# Tuning an antibody against a Lysobacter sigma factor domain

The target comes from a Lysobacter protein containing an RNA polymerase sigma factor 70 region 4 type 2 domain: MDKERIWSEFVAALDSLPPTTRAVFLLHRLFDANFEDIERTTGVRMEACSRHLDVARRAMFDAAQRQSRASQDDSPQDPMR

The starting binder is an antibody Fv: VH: QVQLVQSGGGVVQPGRSLKLSCLASGYTFTDKRMNWVKQRPGRGLEWIGRINLLIGTIHYNQDFKDRFTISRDKSKNTLYLQMNSLRPEDTAVYYCARSELLFIVDWGQGTLVTVSS VL: DIQMTQSPSTLSASVGDRVTITCKASENVFIFLSWYQQKPGKAPKLLIYGASSLHTGVPSRFSGSGSGTDFTLTISSLQPDDFATYYCGQDLDYPVTFGQGTKVEVK

Modelled complex:
């Protein structure tokens, strides 16, 4: 797996998130924390976790749109894009 | 090289239970996240759930949570799917599969479960 | 839930053809889109991960593109070994979901 490319694109998309939202997303999607664990770790209420995940998804939508515009010229596959 | 060897399937009557097994070997340190995926005959793939083998956290597809339970035996490096109150629509091949990051990468050979009266 | 819709559902093609399969996500999945090949009686096999990265051992005639909601798998010159069913799958949001599949069959 080309982990460097995947991680580079992660970092770019995550940089646009508020710190709290970034923490909720990483804990849930990469570290497999449930909402109870996230509340214990971050203080974010369980009821708010879904909204933070929605915000993260929107930021990644914006990142996807930037890539789509950049790739309309059939840009080569480059881990550093 | 990762190997996922499945067992535990068979033919059962409706209303009965089965426990499927998936023995994992050849891990790298990078990912301990395991999935169960259902495929009905002539149908697509349907994700059942994921377990992190290291910390034990489980995430379920809500469609399966009431009758199916994912578990592990840390000492045997084995993943389980407990299926209860089986119905004819549960007739399917069941795959265990390993994830890296946010991608399912390695698949077991599949286990056929047939539920018929 | 993020619904994944593939087009076409079935595709008849000849060896040497360029084959294009599309996958549309009902919501943004960024780059967390994979493509799988499955032959009858066999487990799915990963072809493409991260929308566009080729998995180890996959022939270079396979390529993937897209980000966000619209994704494409291309086989530049179809070979006999490529007659199979293809699935896309997303793993950005729970539950993990797959497209309904595209069967590529002999014309």
């Amino acid at each position: 797996m080309d982990k460097e490319r995947i991680w580079s694109e992660f970092v770019a998309a995550l940089d646009s998130l508020p710190p709290t939202t970034r923490a909720v997303f990483l804990l849930h999607r990469l570290f497999d924390a449930n909402f109870e664990d996230i509340e214990r770790t971050t203080g974010v209420r369980m009821e708010a976790c879904s909204r933070h995940l929605d915000v993260a998804r929107r930021a990644m939508f914006d990142a996807a749109q930037r890539q789509s515009r950049a790739s309309q010229d059939d840009s080569p596959q480059d881990p550093m894009r | 090289q990762v190997q996922l060897v499945q067992s535990g399937g068979g033919v059962v009557q409706p209303g009965r239970s089965l426990k499927l097994s998936c023995l994992a070997s050849g891990y790298t340190f990078t990912d301990k996240r395991m999935n169960w995926v259902k495929q009905r005959p002539g149908r697509g793939l349907e994700w059942i759930g994921r377990i992190n083998l290291l910390i034990g956290t489980i995430h379920y597809n809500q469609d399966f949570k009431d009758r199916f339970t994912i578990s592990r035996d840390k000492s045997k490096n084995t993943l389980y799917l407990q299926m209860n109150s089986l119905r004819p629509e549960d007739t399917a091949v069941y795959y265990c599969a390993r994830s890296e990051l946010l991608f399912i990468v390695d698949w077991g050979q599949g286990t056929l479960v047939t539920v018929s009266s | 839930d993020i619904q994944m819709t593939q087009s076409p559902s079935t595709l008849s093609a000849s060896v040497g053809d360029r084959v294009t399969i599309t996958c549309k996500a009902s919501e943004n999945v960024f780059i967390f889109l994979s493509w799988y090949q499955q032959k009858p009686g066999k487990a799915p096999k990963l072809l493409i991960y991260g929308a566009s990265s080729l998995h180890t051992g996959v022939p270079s005639r396979f390529s993937g593109s897209g980000s966000g909601t619209d994704f494409t798998l291309t086989i530049s010159s179809l070979q006999p070994d490529d007659f199979a069913t293809y699935y896309c799958g997303q793993d950005l949001d729970y539950p993990v979901t797959f497209g309904q599949g595209t069967k590529v069959e002999v014309k």

The site is mostly helical. Target Ile6, Phe10, Phe25, Leu30, Met60 and Phe61 offer hydrophobic surface, while target Arg5, Glu9, Arg29, Arg57 and the loop residue Asp32 supply charges. Numbering runs sequentially along each chain, without an antibody numbering scheme. All structures and effects here come from computation, not from experiment.

## VH p.Thr30Ala + VH p.Val105Gly + VL p.Asn28Leu

This mutant underperforms the starting design in silico. VH Thr30 and Val105 only graze target Lys3 and Met1, and their smaller replacements lose even that. In CDR-L1, VL Asn28 hydrogen-bonds to the target Arg57 backbone and rests on Phe61. Leucine still bonds through its own backbone and packs against target Arg57, Arg58 and Phe61. No single substitution can be blamed, and the start remains the running best.

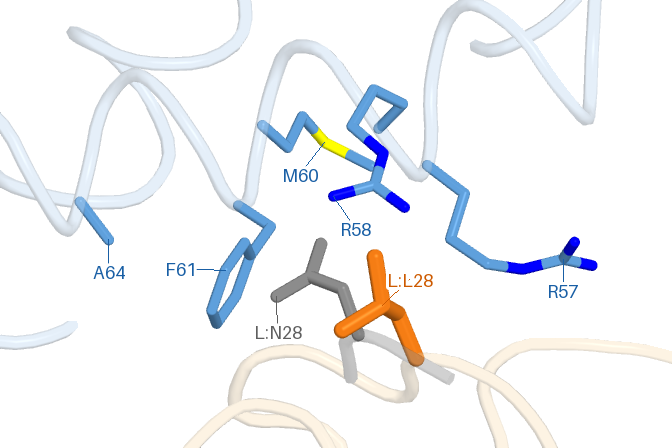
VL p.Asn28Leu beside target Arg57, Met60 and Phe61, with the old side chain in gray, the new one in orange and target residues in blue. Here and below, any dashes link polar atoms that lie close in one sampled model; only those that persist from model to model count as bonds in the text.

## VH p.Arg33Phe + VH p.Leu101Tyr + VH p.Phe103Leu

Predicted affinity decreases sharply, and no reliable binding pose emerges. In the running best, VH Arg33 forms a salt bridge with target Asp32 and a hydrogen bond to the Arg29 backbone, neither of which a phenyl ring can supply. VH Leu101 and Phe103 cover target Ile6, so the CDR-H3 substitutions may also contribute.

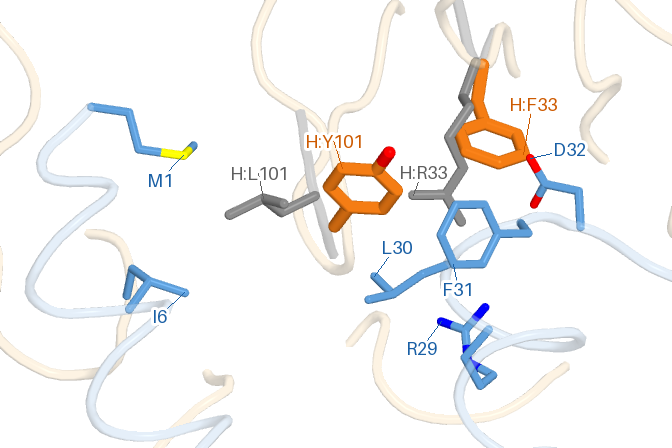
VH p.Arg33Phe and VH p.Leu101Tyr, overlaid on the earlier pose near target Ile6, Arg29 and Asp32.

## VL p.Asp91Leu

This substitution alone is predicted to weaken binding greatly, leaving the pose uncertain. VL Asp91 in CDR-L3 holds target Arg29 through a salt bridge and a backbone hydrogen bond. Leucine cannot balance that positive charge. The acid probably matters all the more because VH Arg33 and Arg50 put further positive charge nearby.

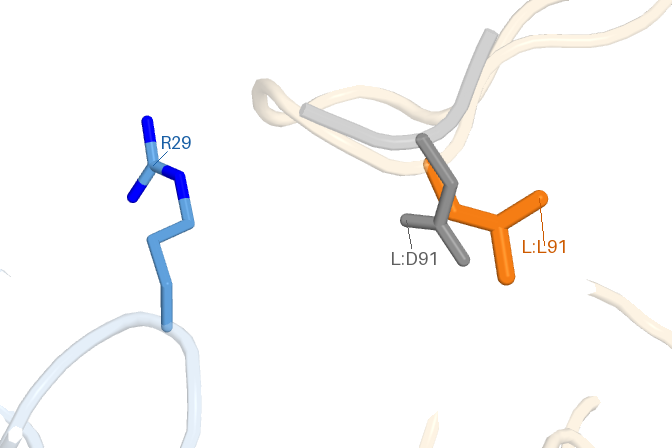
VL p.Asp91Leu next to target Arg29.

## VH p.Asn52His

The modelled interface deteriorates severely, with no dependable pose. VH Asn52 in CDR-H2 sits against target Asp32 and hydrogen-bonds to it. Histidine can donate a hydrogen bond too, but its larger, rigid ring may not fit where the compact amide does.

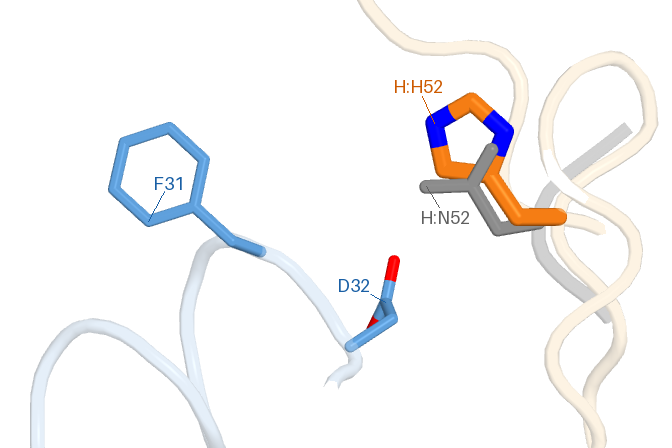
VH p.Asn52His, overlaid on the earlier pose beside target Phe31 and Asp32.

## VH p.Asn52Phe + VH p.Glu100Gly + VH p.Phe103Gly

Together these are predicted to diminish binding drastically, and the complex cannot be placed with confidence. Phenylalanine removes the VH Asn52 donor for target Asp32. The glycines strip away VH Glu100, which touches target Met1, and VH Phe103, which covers Met1 and Ile6. Any of these losses could contribute.

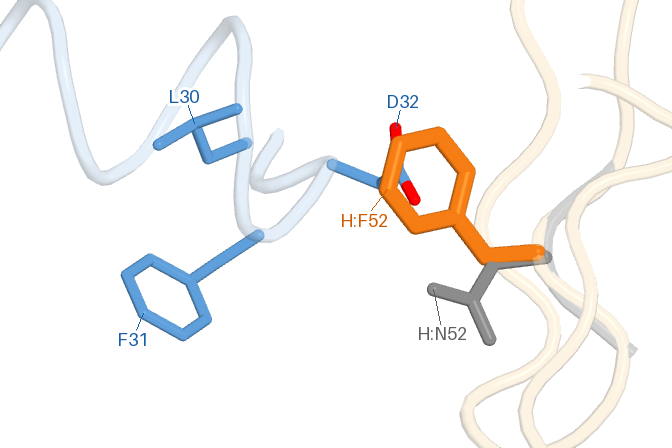
VH p.Asn52Phe, overlaid on the earlier pose near target Leu30, Phe31 and Asp32.

## VH p.Leu102Pro + VL p.Phe30Leu + VL p.Asp91Ser

The mutant underperforms by a wide margin in silico. Proline gives up the packing of VH Leu102 on target Phe10, Arg29 and Leu30. VL Phe30 spans target Glu9, Ala13, Met60, Ala63 and Ala64, whereas leucine reaches only Met60. VL Ser91 keeps the backbone bond to target Arg29 but loses the salt bridge, consistent with a need for charge here. The starting design still stands.

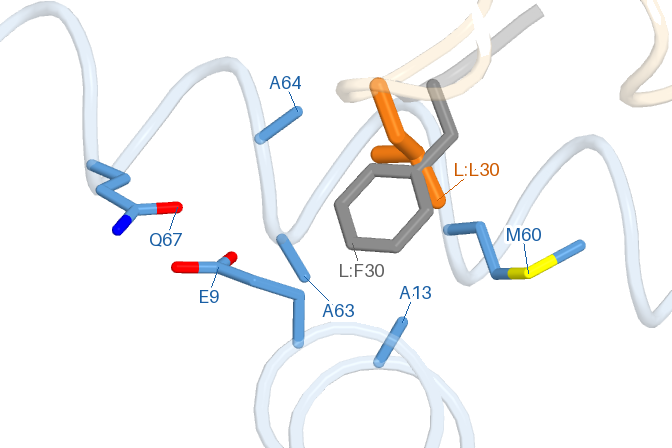
VL p.Phe30Leu among target Glu9, Ala13, Met60 and Ala64.

## VL p.Asn28Leu + VL p.Gly50Ser

Predicted affinity decreases. VL Leu28 again packs on target Arg57, Arg58 and Phe61. In CDR-L2, the backbone hydrogen bond from VL Gly50 to target Arg5 disappears with serine, perhaps because a side chain disturbs the local geometry. Both mutants carrying VL Leu28 fall behind, but neither tests it alone.

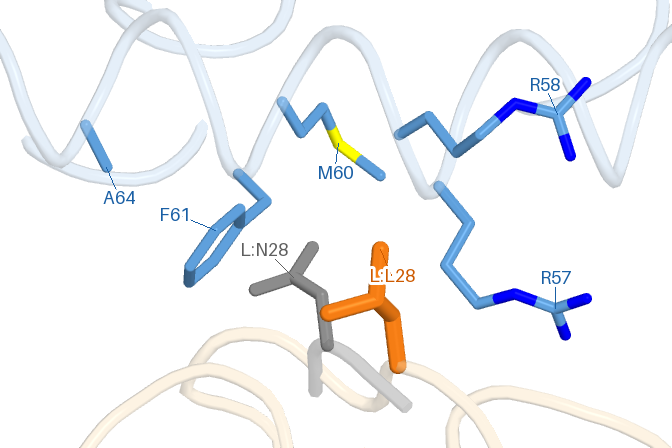
VL p.Asn28Leu against target Arg57, Arg58 and Phe61.

## VH p.Leu102Phe + VL p.Ser52Arg

The modelled interface improves, and this pair becomes the running best. VH Phe102 meets the same target residues as leucine (Phe10, Arg29 and Leu30), and its ring may fill the space more fully. VL Ser52 trades its hydrogen bond to target Arg5 for an arginine that lies along Arg5 and forms a salt bridge with target Glu9. That brings like charges close together, a cost the pair apparently outweighs.

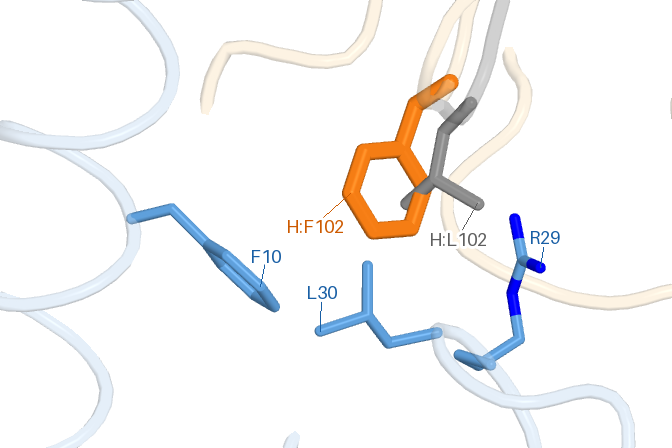
VH p.Leu102Phe beside target Phe10, Arg29 and Leu30.

## VL p.Leu92Phe

This single substitution is predicted to boost binding substantially and is carried forward. VL Leu92 packs on target Phe25 and Arg57 and bonds to Arg29 through its backbone. Phenylalanine keeps all of this and also reaches target Met60, while VL Phe30 gains contact with target Phe10 and Phe61. The broad ring probably fills out this largely hydrophobic patch better than leucine does.

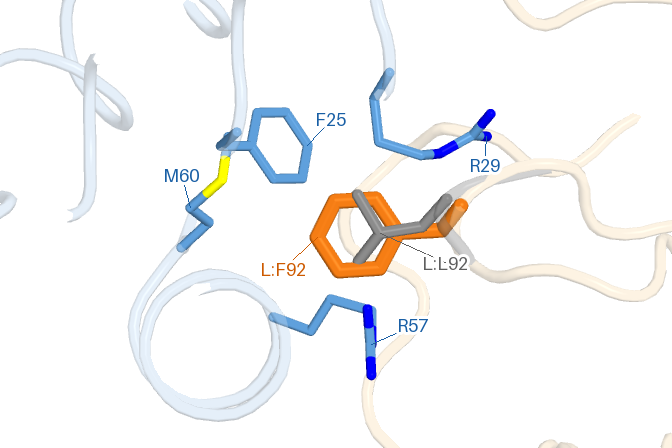
VL p.Leu92Phe among target Phe25, Arg29, Arg57 and Met60.

## VL p.Asn28Trp + VL p.His55Gln

Predicted affinity is essentially unchanged, so neither substitution is kept. VL Asn28 now hydrogen-bonds to the backbone of target Arg57 and Met60. Tryptophan exchanges those bonds for packing on target Met60, Phe61 and Ala64, while VL Phe30 loses touch with Met60 and Phe61. Gains and losses may simply cancel. VL Gln55 merely brushes target Met1, where histidine has no lasting contact.

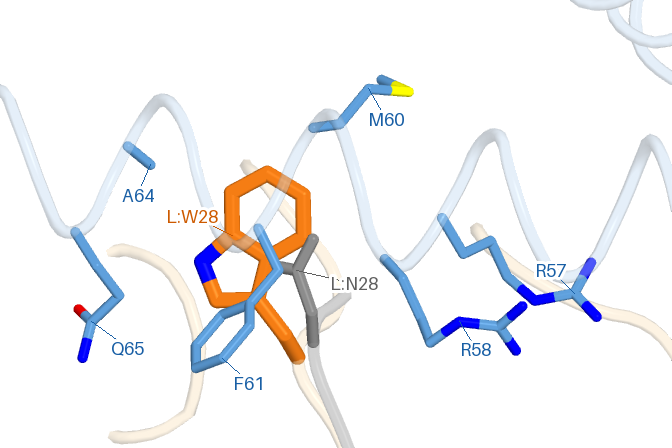
VL p.Asn28Trp near target Arg57, Met60, Phe61 and Ala64.

## VL p.Asp93Glu

Lengthening this acid is predicted to weaken binding. Like VL Asp93, glutamate packs on target Arg57 and forms a salt bridge with it, but it also comes close to target Asp54. Repulsion between the acids is a plausible cause, and VL Asn28 loses its bond to the target Met60 backbone as well. Preserving charge does not guarantee an equivalent fit.

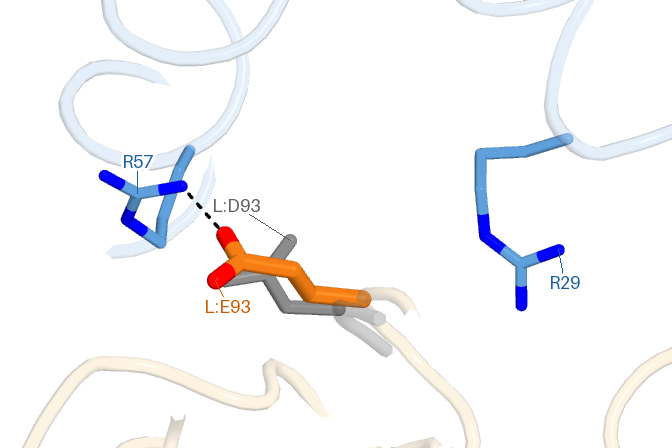
VL p.Asp93Glu with target Arg29 and Arg57.

## VH p.Ile55Ser

The mutant underperforms the running best in silico. VH Ile55 lightly touches target Phe31 and Asp32, and serine makes no stable contact. Nearby, VH Thr57 loses its hydrogen bond to the target Asp32 backbone. Such light contact explains little, though isoleucine may help shape CDR-H2 around the target loop.

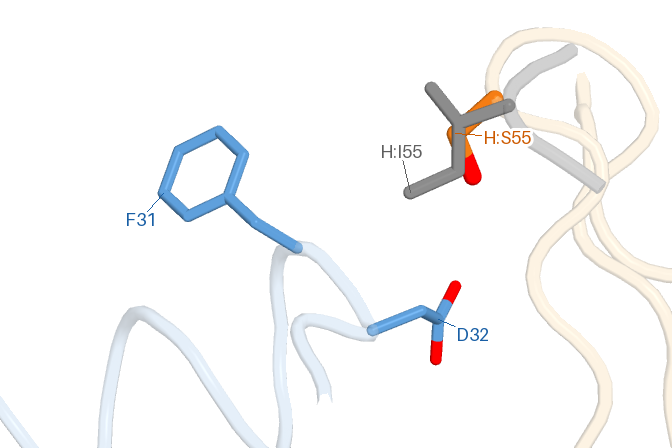
VH p.Ile55Ser near target Phe31 and Asp32.

## VH p.Ile58Val + VL p.Asn28Trp + VL p.Ser53Asp

This combination is predicted to strengthen binding and takes over as the running best. VL Ser53 hydrogen-bonds to target Asp2 and Arg5, whereas aspartate forms a salt bridge with Arg5. VL Trp28 again swaps hydrogen bonds for packing on target Met60, Phe61 and Ala64. VH position 58 has no steady contact with either side chain.

Since the earlier VL Trp28 mutant made no headway, the new salt bridge is an appealing explanation, especially with VL Arg52 adding positive charge next door. No mutant isolates it, however.

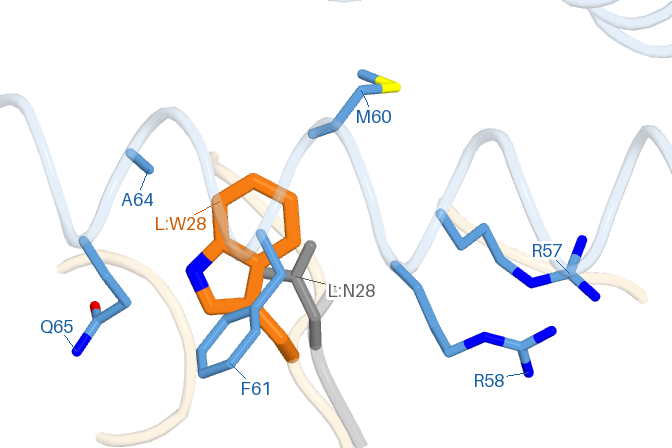
VL p.Asn28Trp alongside target Met60, Phe61 and Ala64.

## VH p.Asn52Thr + VL p.Phe32Gly + VL p.Asp93Tyr

Here the modelled interface deteriorates markedly. VH Thr52 retains the hydrogen bond to target Asp32 but not the packing of asparagine. Glycine removes the VL Phe32 ring from target Phe10. VL Tyr93 lies against target Phe25 and Arg57 but forfeits the salt bridge to Arg57. The added aromatic contact apparently cannot cover these losses.

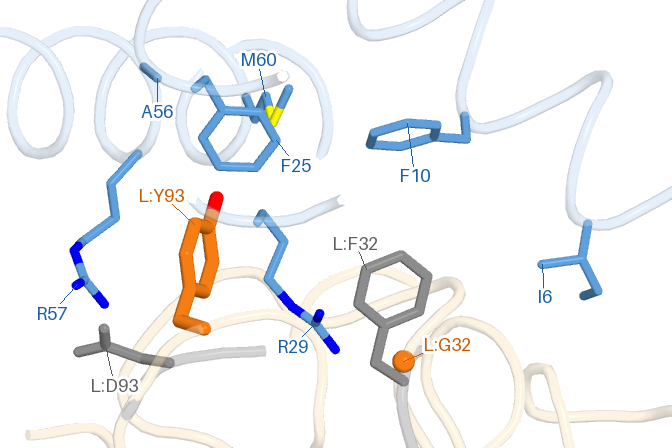
VL p.Asp93Tyr and VL p.Phe32Gly near target Phe10, Phe25 and Arg57.

## VL p.Phe30Tyr + VL p.Tyr94Thr

Predicted affinity decreases steeply. VL Tyr30 gains a hydrogen bond to the target Glu9 backbone and touches Ala13 and Met60, but loses the packing that phenylalanine has on Glu9 and Phe10. VL Tyr94 rests on target His28 and Arg29 and hydrogen-bonds to Arg29, which the short threonine hardly reaches. The weakened hold on Arg29 is a likely contributor, though both substitutions may matter.

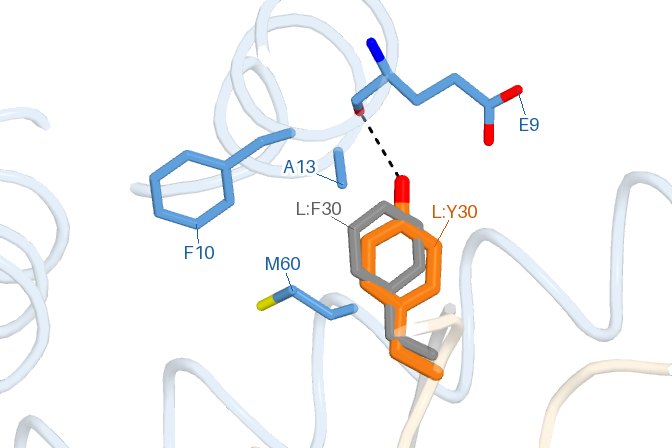
VL p.Phe30Tyr among target Glu9, Phe10, Ala13 and Met60.

## VH p.Thr57Asn + VH p.Glu100Asp + VL p.Phe92Tyr

This mutant performs about as well as the running best in silico and is not adopted. VH Asn57 replaces packing on target Asp32 and Asn34 with hydrogen bonds to the Asp32 backbone and Asp37. VH Asp100 stays on target Met1 and Lys3 and adds a salt bridge to Lys3. VL Tyr92 bonds to the target Arg57 backbone but leaves Met60. The new polar contacts may only offset the lost packing and the cost of shedding water.

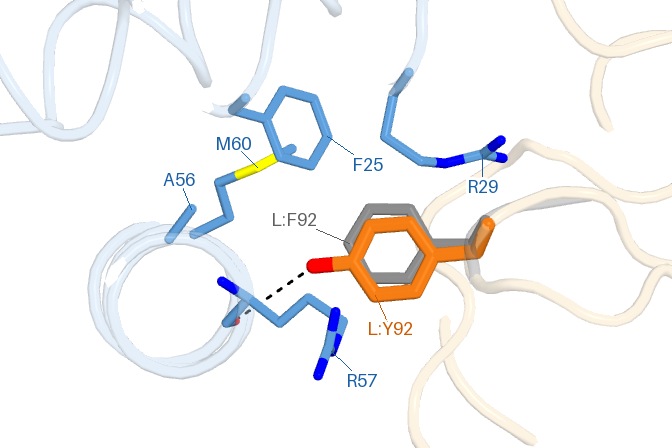
VL p.Phe92Tyr among target Phe25, Arg29, Arg57 and Met60.

## The final design

The best design carries VH p.Ile58Val + VH p.Leu102Phe + VL p.Asn28Trp + VL p.Ser52Arg + VL p.Ser53Asp + VL p.Leu92Phe. Its interface is modelled with confidence, and it far outperforms the start in silico.

Its sequences are: VH: QVQLVQSGGGVVQPGRSLKLSCLASGYTFTDKRMNWVKQRPGRGLEWIGRINLLIGTVHYNQDFKDRFTISRDKSKNTLYLQMNSLRPEDTAVYYCARSELFFIVDWGQGTLVTVSS VL: DIQMTQSPSTLSASVGDRVTITCKASEWVFIFLSWYQQKPGKAPKLLIYGARDLHTGVPSRFSGSGSGTDFTLTISSLQPDDFATYYCGQDFDYPVTFGQGTKVEVK

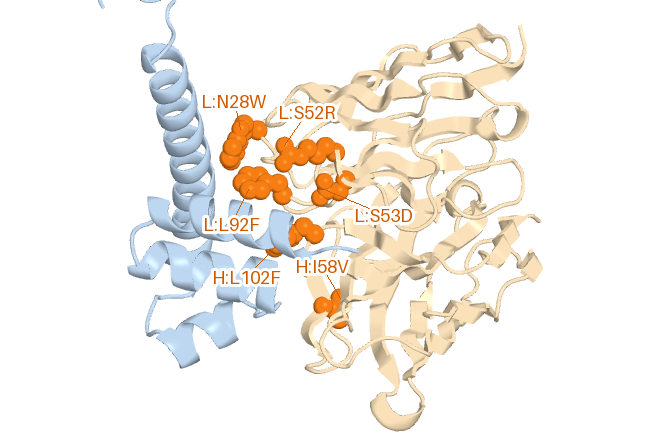
The whole final complex, with the target in pale blue, the binder in pale orange and side chains that differ from the start as orange spheres.

## What this target wants from a binder

The predictions favor precise polar partners for target Arg29 and Asp32. Arg29 is held by an acid at VL 91 and a tyrosine at VL 94, and Asp32 by a compact asparagine at VH 52 and an arginine at VH 33. Target Arg57 prefers the short aspartate at VL 93. The target's Arg5 and Glu9 appear to suit the complementary VL Asp53 and Arg52, although each arrived with other substitutions.

Around these charges, the predictions favor aromatic packing. The clearest case is phenylalanine at VL 92, reaching target Met60. VH Phe102, VL Phe30 and VL Phe32 gather around target Phe10, VH Leu101 and Phe103 cover target Ile6, and VL 28 accommodates tryptophan.

The modelled results argue against neutralizing VL Asp91, putting a ring at VH 52, lengthening VL Asp93 or swapping VH Ile55 for serine. Mutants that cut back the aromatic side chains also fare poorly, and extra hydrogen bonds bring no predicted benefit in the mutants that give up packing to make them.